A nanobody at the surface of a LuxR family regulator

We start with a nanobody that sits across loops and neighbouring helix residues of its target, a LuxR family transcriptional regulator from Betaproteobacteria. Every structure and binding outcome here is computed, and none is measured.

The target: MTAPLHLLIVDDHPVVRVGMAQLLRTQREGCEVSEADSLPAAQALLARRPDVALVVLDVHLPGLAPLQALQQLRAEWPLLPVLLMSADSDPLLAMRALDEGAAGWLPKSADVGVLFGALELVLAGGCYLPPFLLQRSAELPEEALTQRQAEVLAELVKGRSNKEIARELGMGEPTVKGHLVTIFRILRVRNRAEAALAGQARLASMRF

The starting nanobody, numbered sequentially along its chain: EVQLVESGGGLVQAGGSLRLSCVASGITSDFEVAAWYRQPPGNERDWVATINGSKLFYADSVKGRFTVSRDNAKNTLYLQMNSLEPEDTATYYCWDQLTRIWGQGTLVTVSS

In silico complex, binder last:
């Protein structure tokens, strides 16, 4: 006796969550769809319904760092595939999510055919890679730090001030500030402390 | 063919105990993530208990009375049911993440 397919959608946006749930219920025969608007609600549901075959998870949930929900679900439910959805096309975050065991990354702008194709691939044990990762790799590097930006970031990770960085790298303080604005945007951080943490990981990954 | 086989059901008086067992046929399952459900006569299937690694979860209606466990050496999932009440009368089903199928069920009848 084969159990019906059971999907869980985790998104704090009710229109997106309800709309996607209805789409999945109507377009996929025999599909049961559960909804959660938060990580704690998702965890409570999974305790009751471990027959969930796949989770569609919004990358950005209130009060959580972008991959925090993925990390917790993977630790607690290691055989449960998690397909991430995001309004952002952040290649570095997407690659990190895949390295951390996400079953795929899907833009919220993806059309219905792409959504179902990704779901079918993940249910078959595959991993869905979004086209923007493949395209950017083939034609242009993903938005990468320049050599000078990587040098500025390396000094910031060491705890140096803007004045010290300027002296070490032979540039003006305004130039250092300009690089940091770009570095913060690329790393998607808001302050130096976050940049130092993200920078350590980013500089290590550039060697691969 | 792959099947889950439940056993241990039967007729028991209120206040009694039963232990249900579940094994996979056609494949070996470790029941790393597994659950028990029940379907009372004429009603929908209800969740009873979940085991996920070392973590155990129970429906409020069975907490303190039922215990889910597994025996790794025998590759068997268990449900120990104590202090049974007439409201526990149902067909009990196991589910297993590896197989992703439902068993045939085992009937538990609790008489007054």
């Amino acid at each position: 006796m084969t159990a019906p397919l059971h999907l869980l959608i985790v998104d704090d946006h009710p229109v997106v969550r309800v709309g996607m749930a209805q789409l999945l219920r109507t377009q996929r025969e025999g599909c049961e769809v559960s909804e959660a608007d938060s990580l704690p609600a998702a965890q409570a549901l999974l305790a009751r319904r471990p027959d969930v075959a796949l989770v569609v998870l919004d990358v950005h949930l209130p009060g959580l760092a972008p991959l925090q929900a993925l990390q917790q679900l993977r630790a607690e439910w290691p055989l449960l595939p998690v397909l991430l959805m995001s309004a952002d096309s952040d290649p570095l975050l997407a690659m990190r999510a895949l390295d951390e065991g996400a079953a795929g990354w899907l833009p919220k702008s993806a059309d219905v055919g792409v959504l179902f194709g990704a779901l079918e691939l993940v249910l078959a044990g595959g991993c869905y890679l979004p086209p923007f990762l493949l395209q950017r790799s083939a034609e242009l590097p993903e938005e990468a730090l320049t050599q000078r930006q990587a040098e500025v970031l390396a000094e910031l990770v060491k705890g140096r001030s803007n004045k010290e960085i300027a002296r070490e790298l032979g540039m003006g303080e305004p130039t250092v500030k300009g690089h940091l604005v770009t570095i913060f945007r690329i790393l998607r951080v808001r302050n130096r402390a976050e940049a130092a943490l993200a920078g350590q990981a980013r500089l290590a990954s550039m060697r691969f | 063919e792959v099947q889950l086989v439940e056993s241990g059901g039967g007729l028991v008086q209120a206040g009694g105990s039963l232990r249900l067992s579940c094994v996979a046929s056609g494949i070996t399952s470790d029941f790393e993530v597994a659950a028990w459900y029940r379907q009372p006569p004429g009603n929908e299937r209800d969740w009873v208990a979940t085991i996920n690694g070392s973590k155990l979860f129970y429906a409020d209606s069975v907490k303190g009375r039922f215990t889910v466990s597994r025996d790794n050496a025998k590759n068997t999932l268990y449900l120990q049911m104590n202090s049974l009440e007439p409201e526990d009368t149902a067909t009990y089903y196991c589910w297993d993440q590896l197989t992703r199928i439902w068993g045939q069920g085992t009937l538990v009848t609790v008489s007054s």

In the binder's CDR2, N52 hydrogen-bonds to the backbone of target E76 and rests against W77, while binder K55 forms a salt bridge with E76. Binder A35, T50 and W95 surround target P50, with W95 also reaching target D51. Binder T50 and Y37 hydrogen-bond to the backbone of target A47 and R48 respectively, and binder W47 and F57 lean on the same stretch. Binder Q97 meets target L79, and binder W102 lies against target A3 while making a backbone hydrogen bond with M1. This is our first incumbent, the best design so far, from which each mutant is made.

1. V33I with N52V, compared with the incumbent, produces much looser predicted binding. Binder V33 only grazes target P50 and W77, but N52 bonds to the E76 backbone, which a valine side chain cannot do. That loss is a plausible cause, though the mutant has no reliable placement and we cannot separate the two mutations.

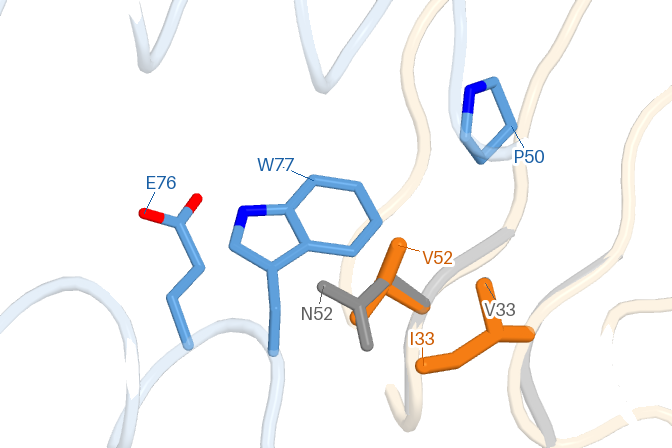
N52V and V33I overlaid on the earlier pose, with old side chains gray, new ones orange, and target P50, E76 and W77 blue. Here and below, any dashes link polar atoms that lie close in one sampled model; only those that persist from model to model count as bonds in the text.

2. N52S with F57R is expected to lower affinity for the target. Serine is polar but may be too short to reach the backbone of target E76, and arginine puts a charge where a ring lay against target A47. With no dependable pose, both explanations remain inferences.

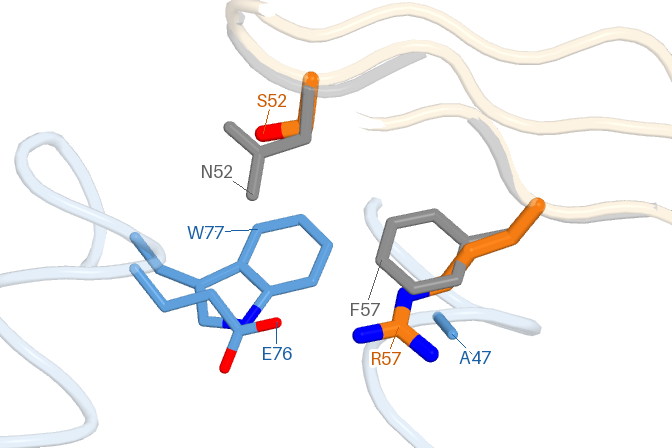
N52S and F57R on the earlier pose, beside target A47, E76 and W77.

3. Two CDR2 mutations, T50Q and N52I, greatly weaken modelled binding. Both original side chains bond to target backbone, at A47 and E76. Glutamine is longer than threonine and isoleucine has no polar group, so both bonds may be lost, although the mutant's position is uncertain.

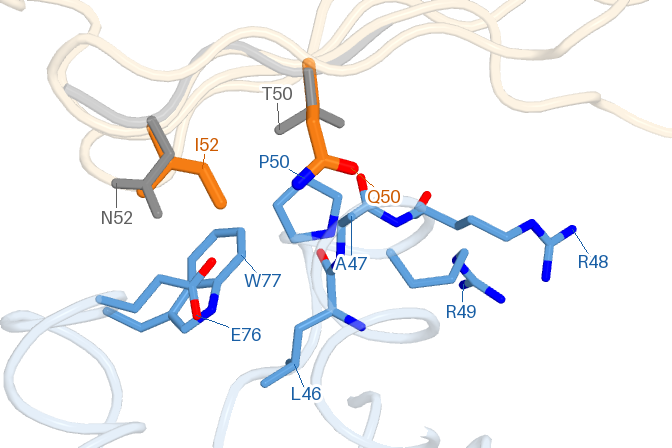
T50Q and N52I on the earlier pose, near target A47, P50, E76 and W77.

4. Next come N52M and W95L, and predicted binding drops sharply. Methionine lacks the amide that bonds to target E76, and leucine offers less surface than the tryptophan covering target P50 and D51. Either could matter, and no clear pose emerges to tell us which.

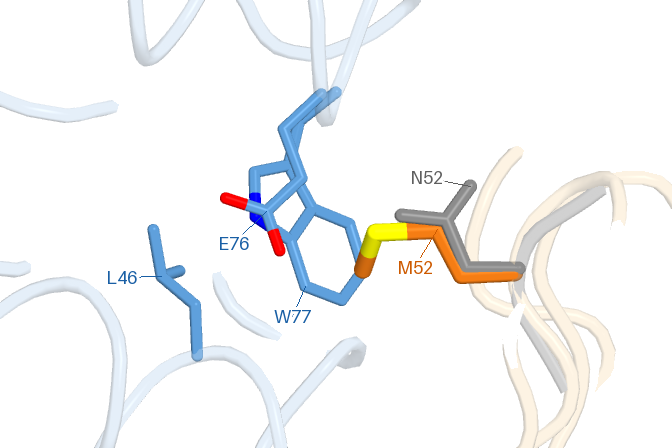
N52M on the earlier pose, with target L46, E76 and W77.

5. Carrying K55R and F57N, the binder is severely impaired in computed binding. Arginine keeps the charge that pairs with target E76 but changes its shape, while asparagine removes the ring beside target A47. The mutant cannot be placed reliably, but keeping the charge is apparently not enough.

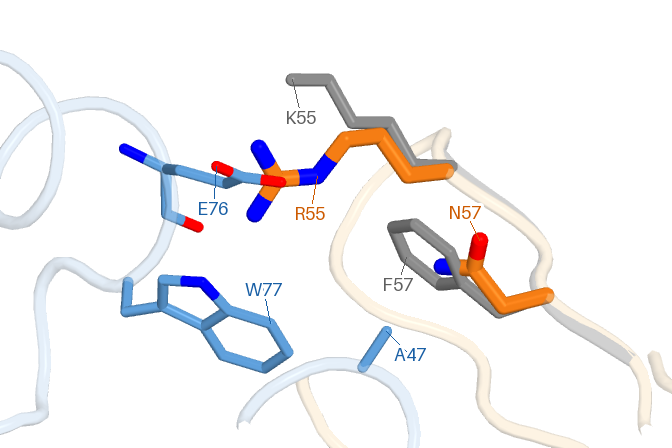
K55R and F57N on the earlier pose, with target A47, E76 and W77.

6. Applied to the incumbent, N52R with K55R is predicted to disfavor binding. More positive charge near target E76 sounds attractive, but binder N52 bonds to that residue's backbone, and a long arginine may fit the spot poorly. We have no trustworthy pose to check this against.

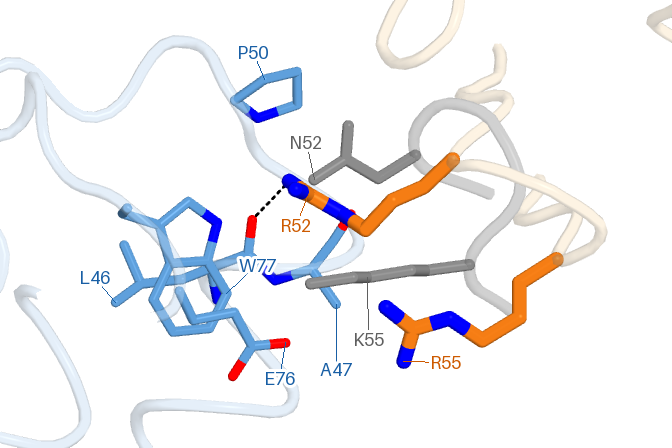
N52R and K55R among target A47, P50, E76 and W77.

7. V33T with F57Y produces tighter predicted binding than the incumbent. Tyrosine keeps the ring against target A47 and adds a hydroxyl, gaining a hydrogen bond to target E76. Threonine settles against target W77, which valine only brushed. Either gain could contribute, and both mutations carry forward in the new incumbent.

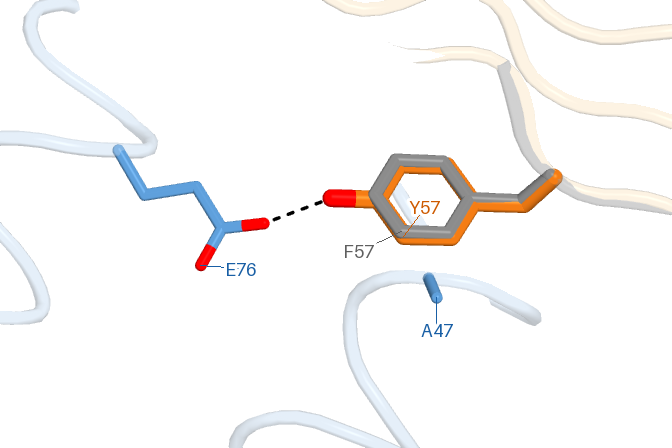
F57Y with target A47 and E76, the earlier binder overlaid on the mutant's pose.

8. D30P with T50A is expected to lower affinity substantially. Binder D30 has no lasting target contact, whereas T50 bonds to the backbone of target A47 and touches P50. Losing that hydroxyl is a likely cost, but proline could also distort CDR1, and the mutant's placement is unresolved.

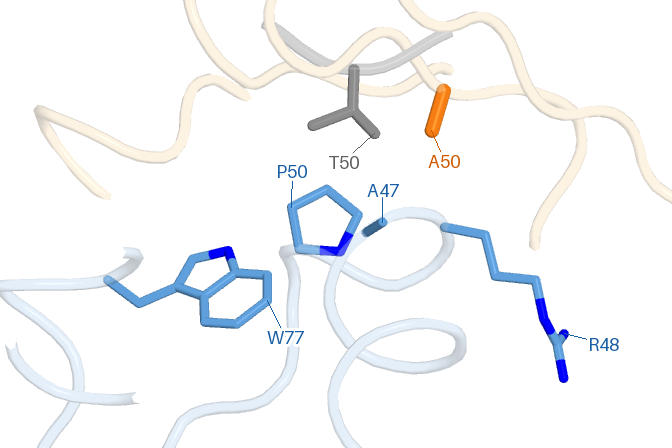
T50A with target A47, R48, P50 and W77.

9. In CDR3, Q97T and I101K strengthen modelled binding. Binder position 97 trades contact with target L79 for a hydrogen bond to the backbone of target P50. Binder position 101, which only skimmed target M1, now bonds to T2. Elsewhere, binder W95 gains contact with target A3, while binder Y37 loses a bond to target D51 and binder T50 loses touch with P50. The exchange seems favorable overall, and this mutant becomes the incumbent.

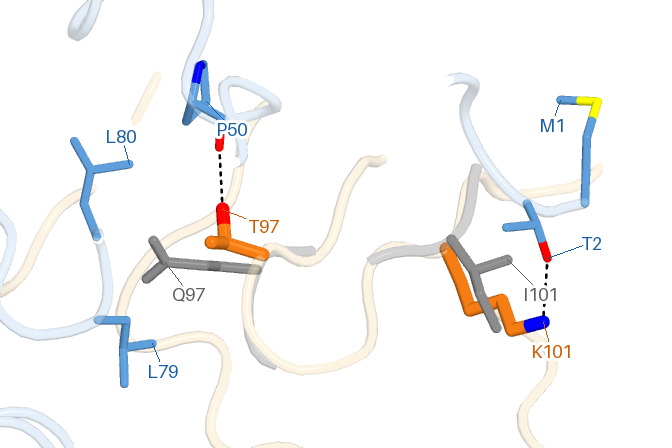
Q97T and I101K with target M1, T2, P50 and L79.

10. With E32L and N52I, predicted binding falls steeply. Binder E32 has no persistent contact to lose, while isoleucine again removes the amide that bonds to target E76. There is no reliable pose, but N52I has now fared badly with two different partners, which casts suspicion on it.

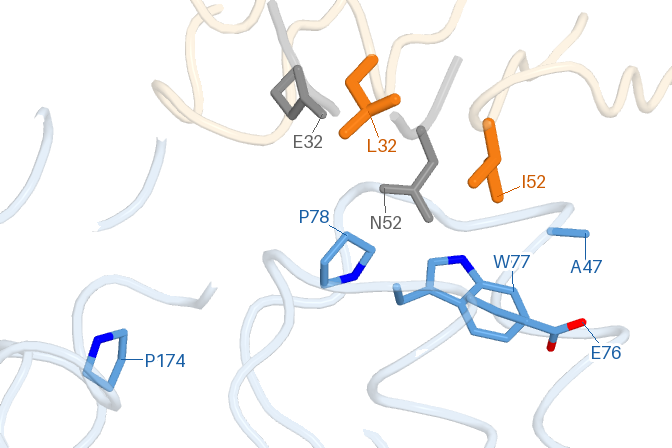
E32L and N52I with target E76, W77, P78 and P174.

11. Carrying D30Y and N52F, the binder is heavily impaired in modelled binding. Binder D30 has no regular partner on the target. At position 52, phenylalanine might in principle stack on target W77, but it cannot replace the bond to E76, and no convincing arrangement appears.

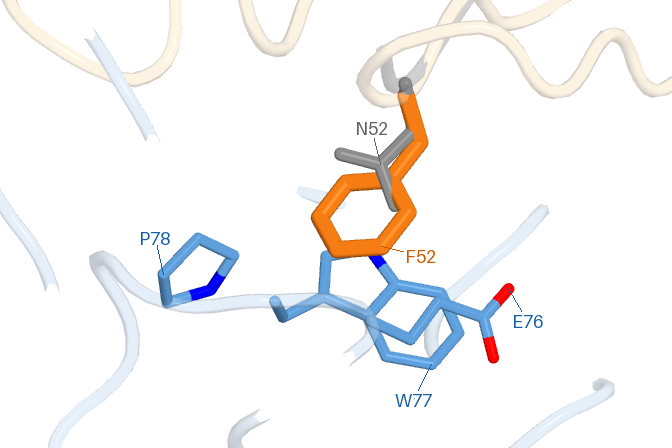
N52F on the earlier pose, beside target E76, W77 and P78.

12. Applied to the incumbent, N52L with L98E strongly disfavors predicted binding. Leucine is close to asparagine in size, hinting that polarity matters beside the backbone of target E76. However, glutamate also adds a charge where binder L98 grazed target L79, and the pose is too uncertain to divide the blame.

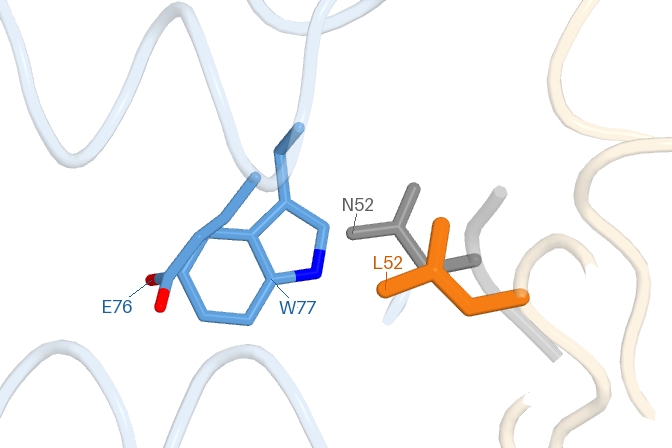
N52L with target E76 and W77.

13. E32Y with L98K, compared with the incumbent, produces tighter computed binding. Where glutamate made no steady contact, tyrosine now lies against target P78, a familiar pairing of an aromatic ring with proline. Lysine, like leucine before it, hardly reaches target L79. Binder T50 also regains target P50, and binder T97 picks up L79. The contacts point toward tyrosine without isolating it, and both mutations enter the new incumbent.

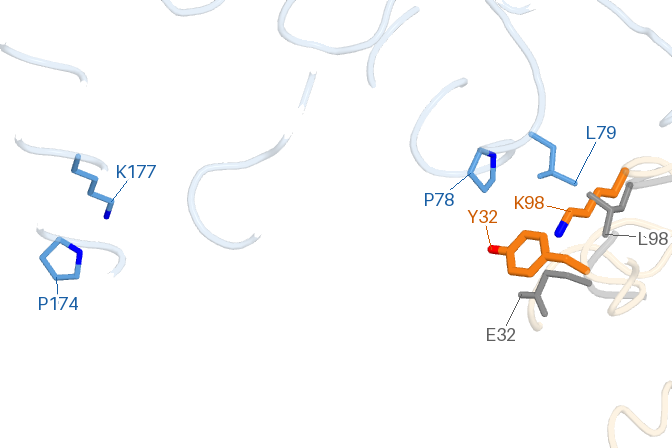
E32Y and L98K with target P78, L79, P174 and K177.

14. T33V with Y57F is expected to lower affinity. These restore two starting residues. Valine still touches target W77 and phenylalanine still meets target A47, but the hydrogen bond from position 57 to target E76 disappears, and binder T97 loses target L79. That fits a useful role for the tyrosine hydroxyl, though the two positions again change together.

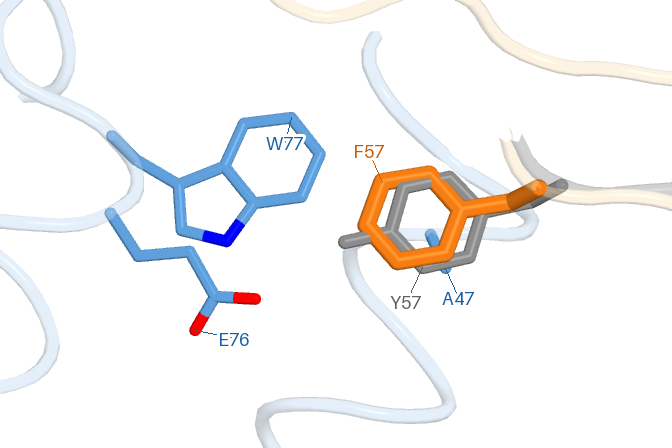
Y57F with target A47, E76 and W77.

15. In CDR2, N52Y and Y57F greatly weaken predicted binding. Binder Y52 contacts target W77 and P78 and bonds to the L79 backbone, binder F57 touches A47 and W77, and binder R100 gains a bond to the backbone of target P4. Yet target E76 loses its hydrogen bonds from both mutated positions and its salt bridge with K55. Binder Y32 and T33 also lose P78 and W77. The bulky tyrosine seems to win its contacts at its neighbours' expense.

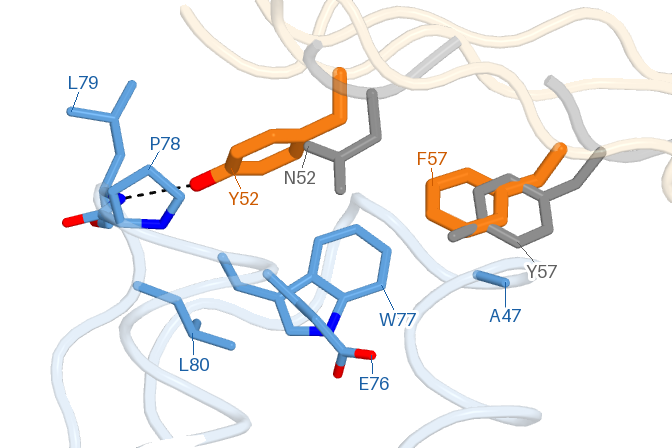
N52Y and Y57F with target A47, E76, W77, P78 and L79.

16. With Y57H and R100G, computed binding drops a long way. Histidine stays against target A47 but makes no bond to E76. In the incumbent, binder R100 bonds to the backbone of target D51 and lies along A53, and glycine keeps neither contact. Both losses may count, and glycine may also loosen CDR3.

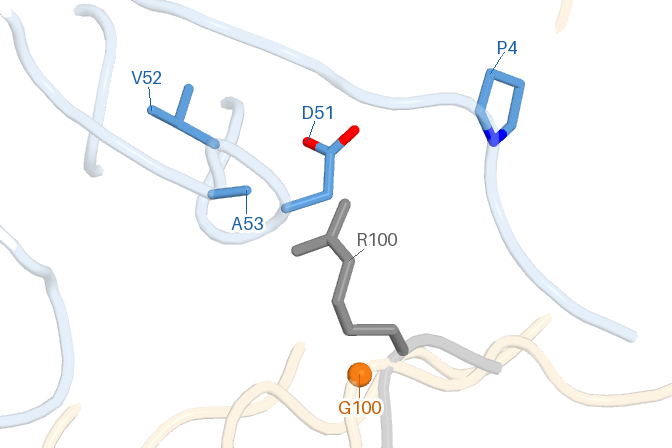
R100G with target P4, D51, V52 and A53.

The best design overall is mutant 13, which carries E32Y, V33T, F57Y, Q97T, L98K and I101K. It is predicted to bind far better than the starting nanobody, and its interface is modelled with confidence.

Its sequence: EVQLVESGGGLVQAGGSLRLSCVASGITSDFYTAAWYRQPPGNERDWVATINGSKLYYADSVKGRFTVSRDNAKNTLYLQMNSLEPEDTATYYCWDTKTRKWGQGTLVTVSS

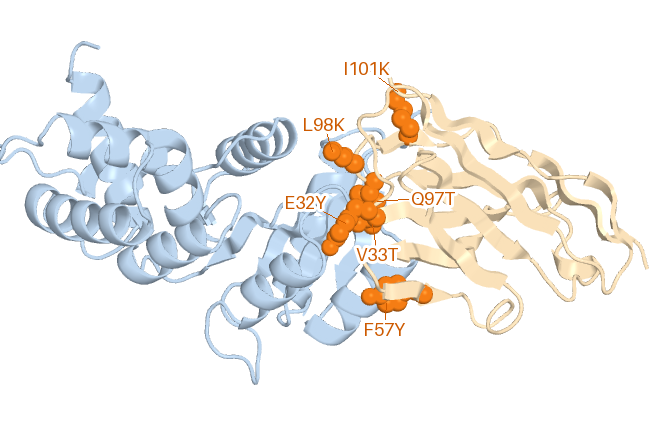
The final complex, with the target pale blue, the binder pale orange, and side chains that differ from the start as orange spheres.

So what does this target want? The predictions favor a polar cluster around target E76: asparagine at binder position 52 for its backbone, lysine at 55 for its charge, and tyrosine at 57 for a further hydrogen bond. They also favor side chains that reach exposed target backbone, with binder T50 bonding to A47, Y37 to R48, T97 to P50 and R100 to D51.

Around those bonds, the favored design places aromatic surface: binder Y32 on target P78, W47 on A47 and R48, W95 on A3, P50 and D51, and W102 on A3. The binder's small T33 and A35 fit against target W77 and P50. The case for binder K98 and K101 is less clear, since neither holds a steady contact in the final complex.

Above all, the predictions argue against replacing binder N52, as smaller, hydrophobic, charged and aromatic substitutes all appear in poorer mutants. They also discourage removing the ring or hydroxyl at 57, the threonine at 50, or the large side chains at 95 and 100. Because every mutation comes with a partner, these preferences are inferences, but together they favor keeping the hydrogen bonds around target E76 and adding contacts that do not crowd them.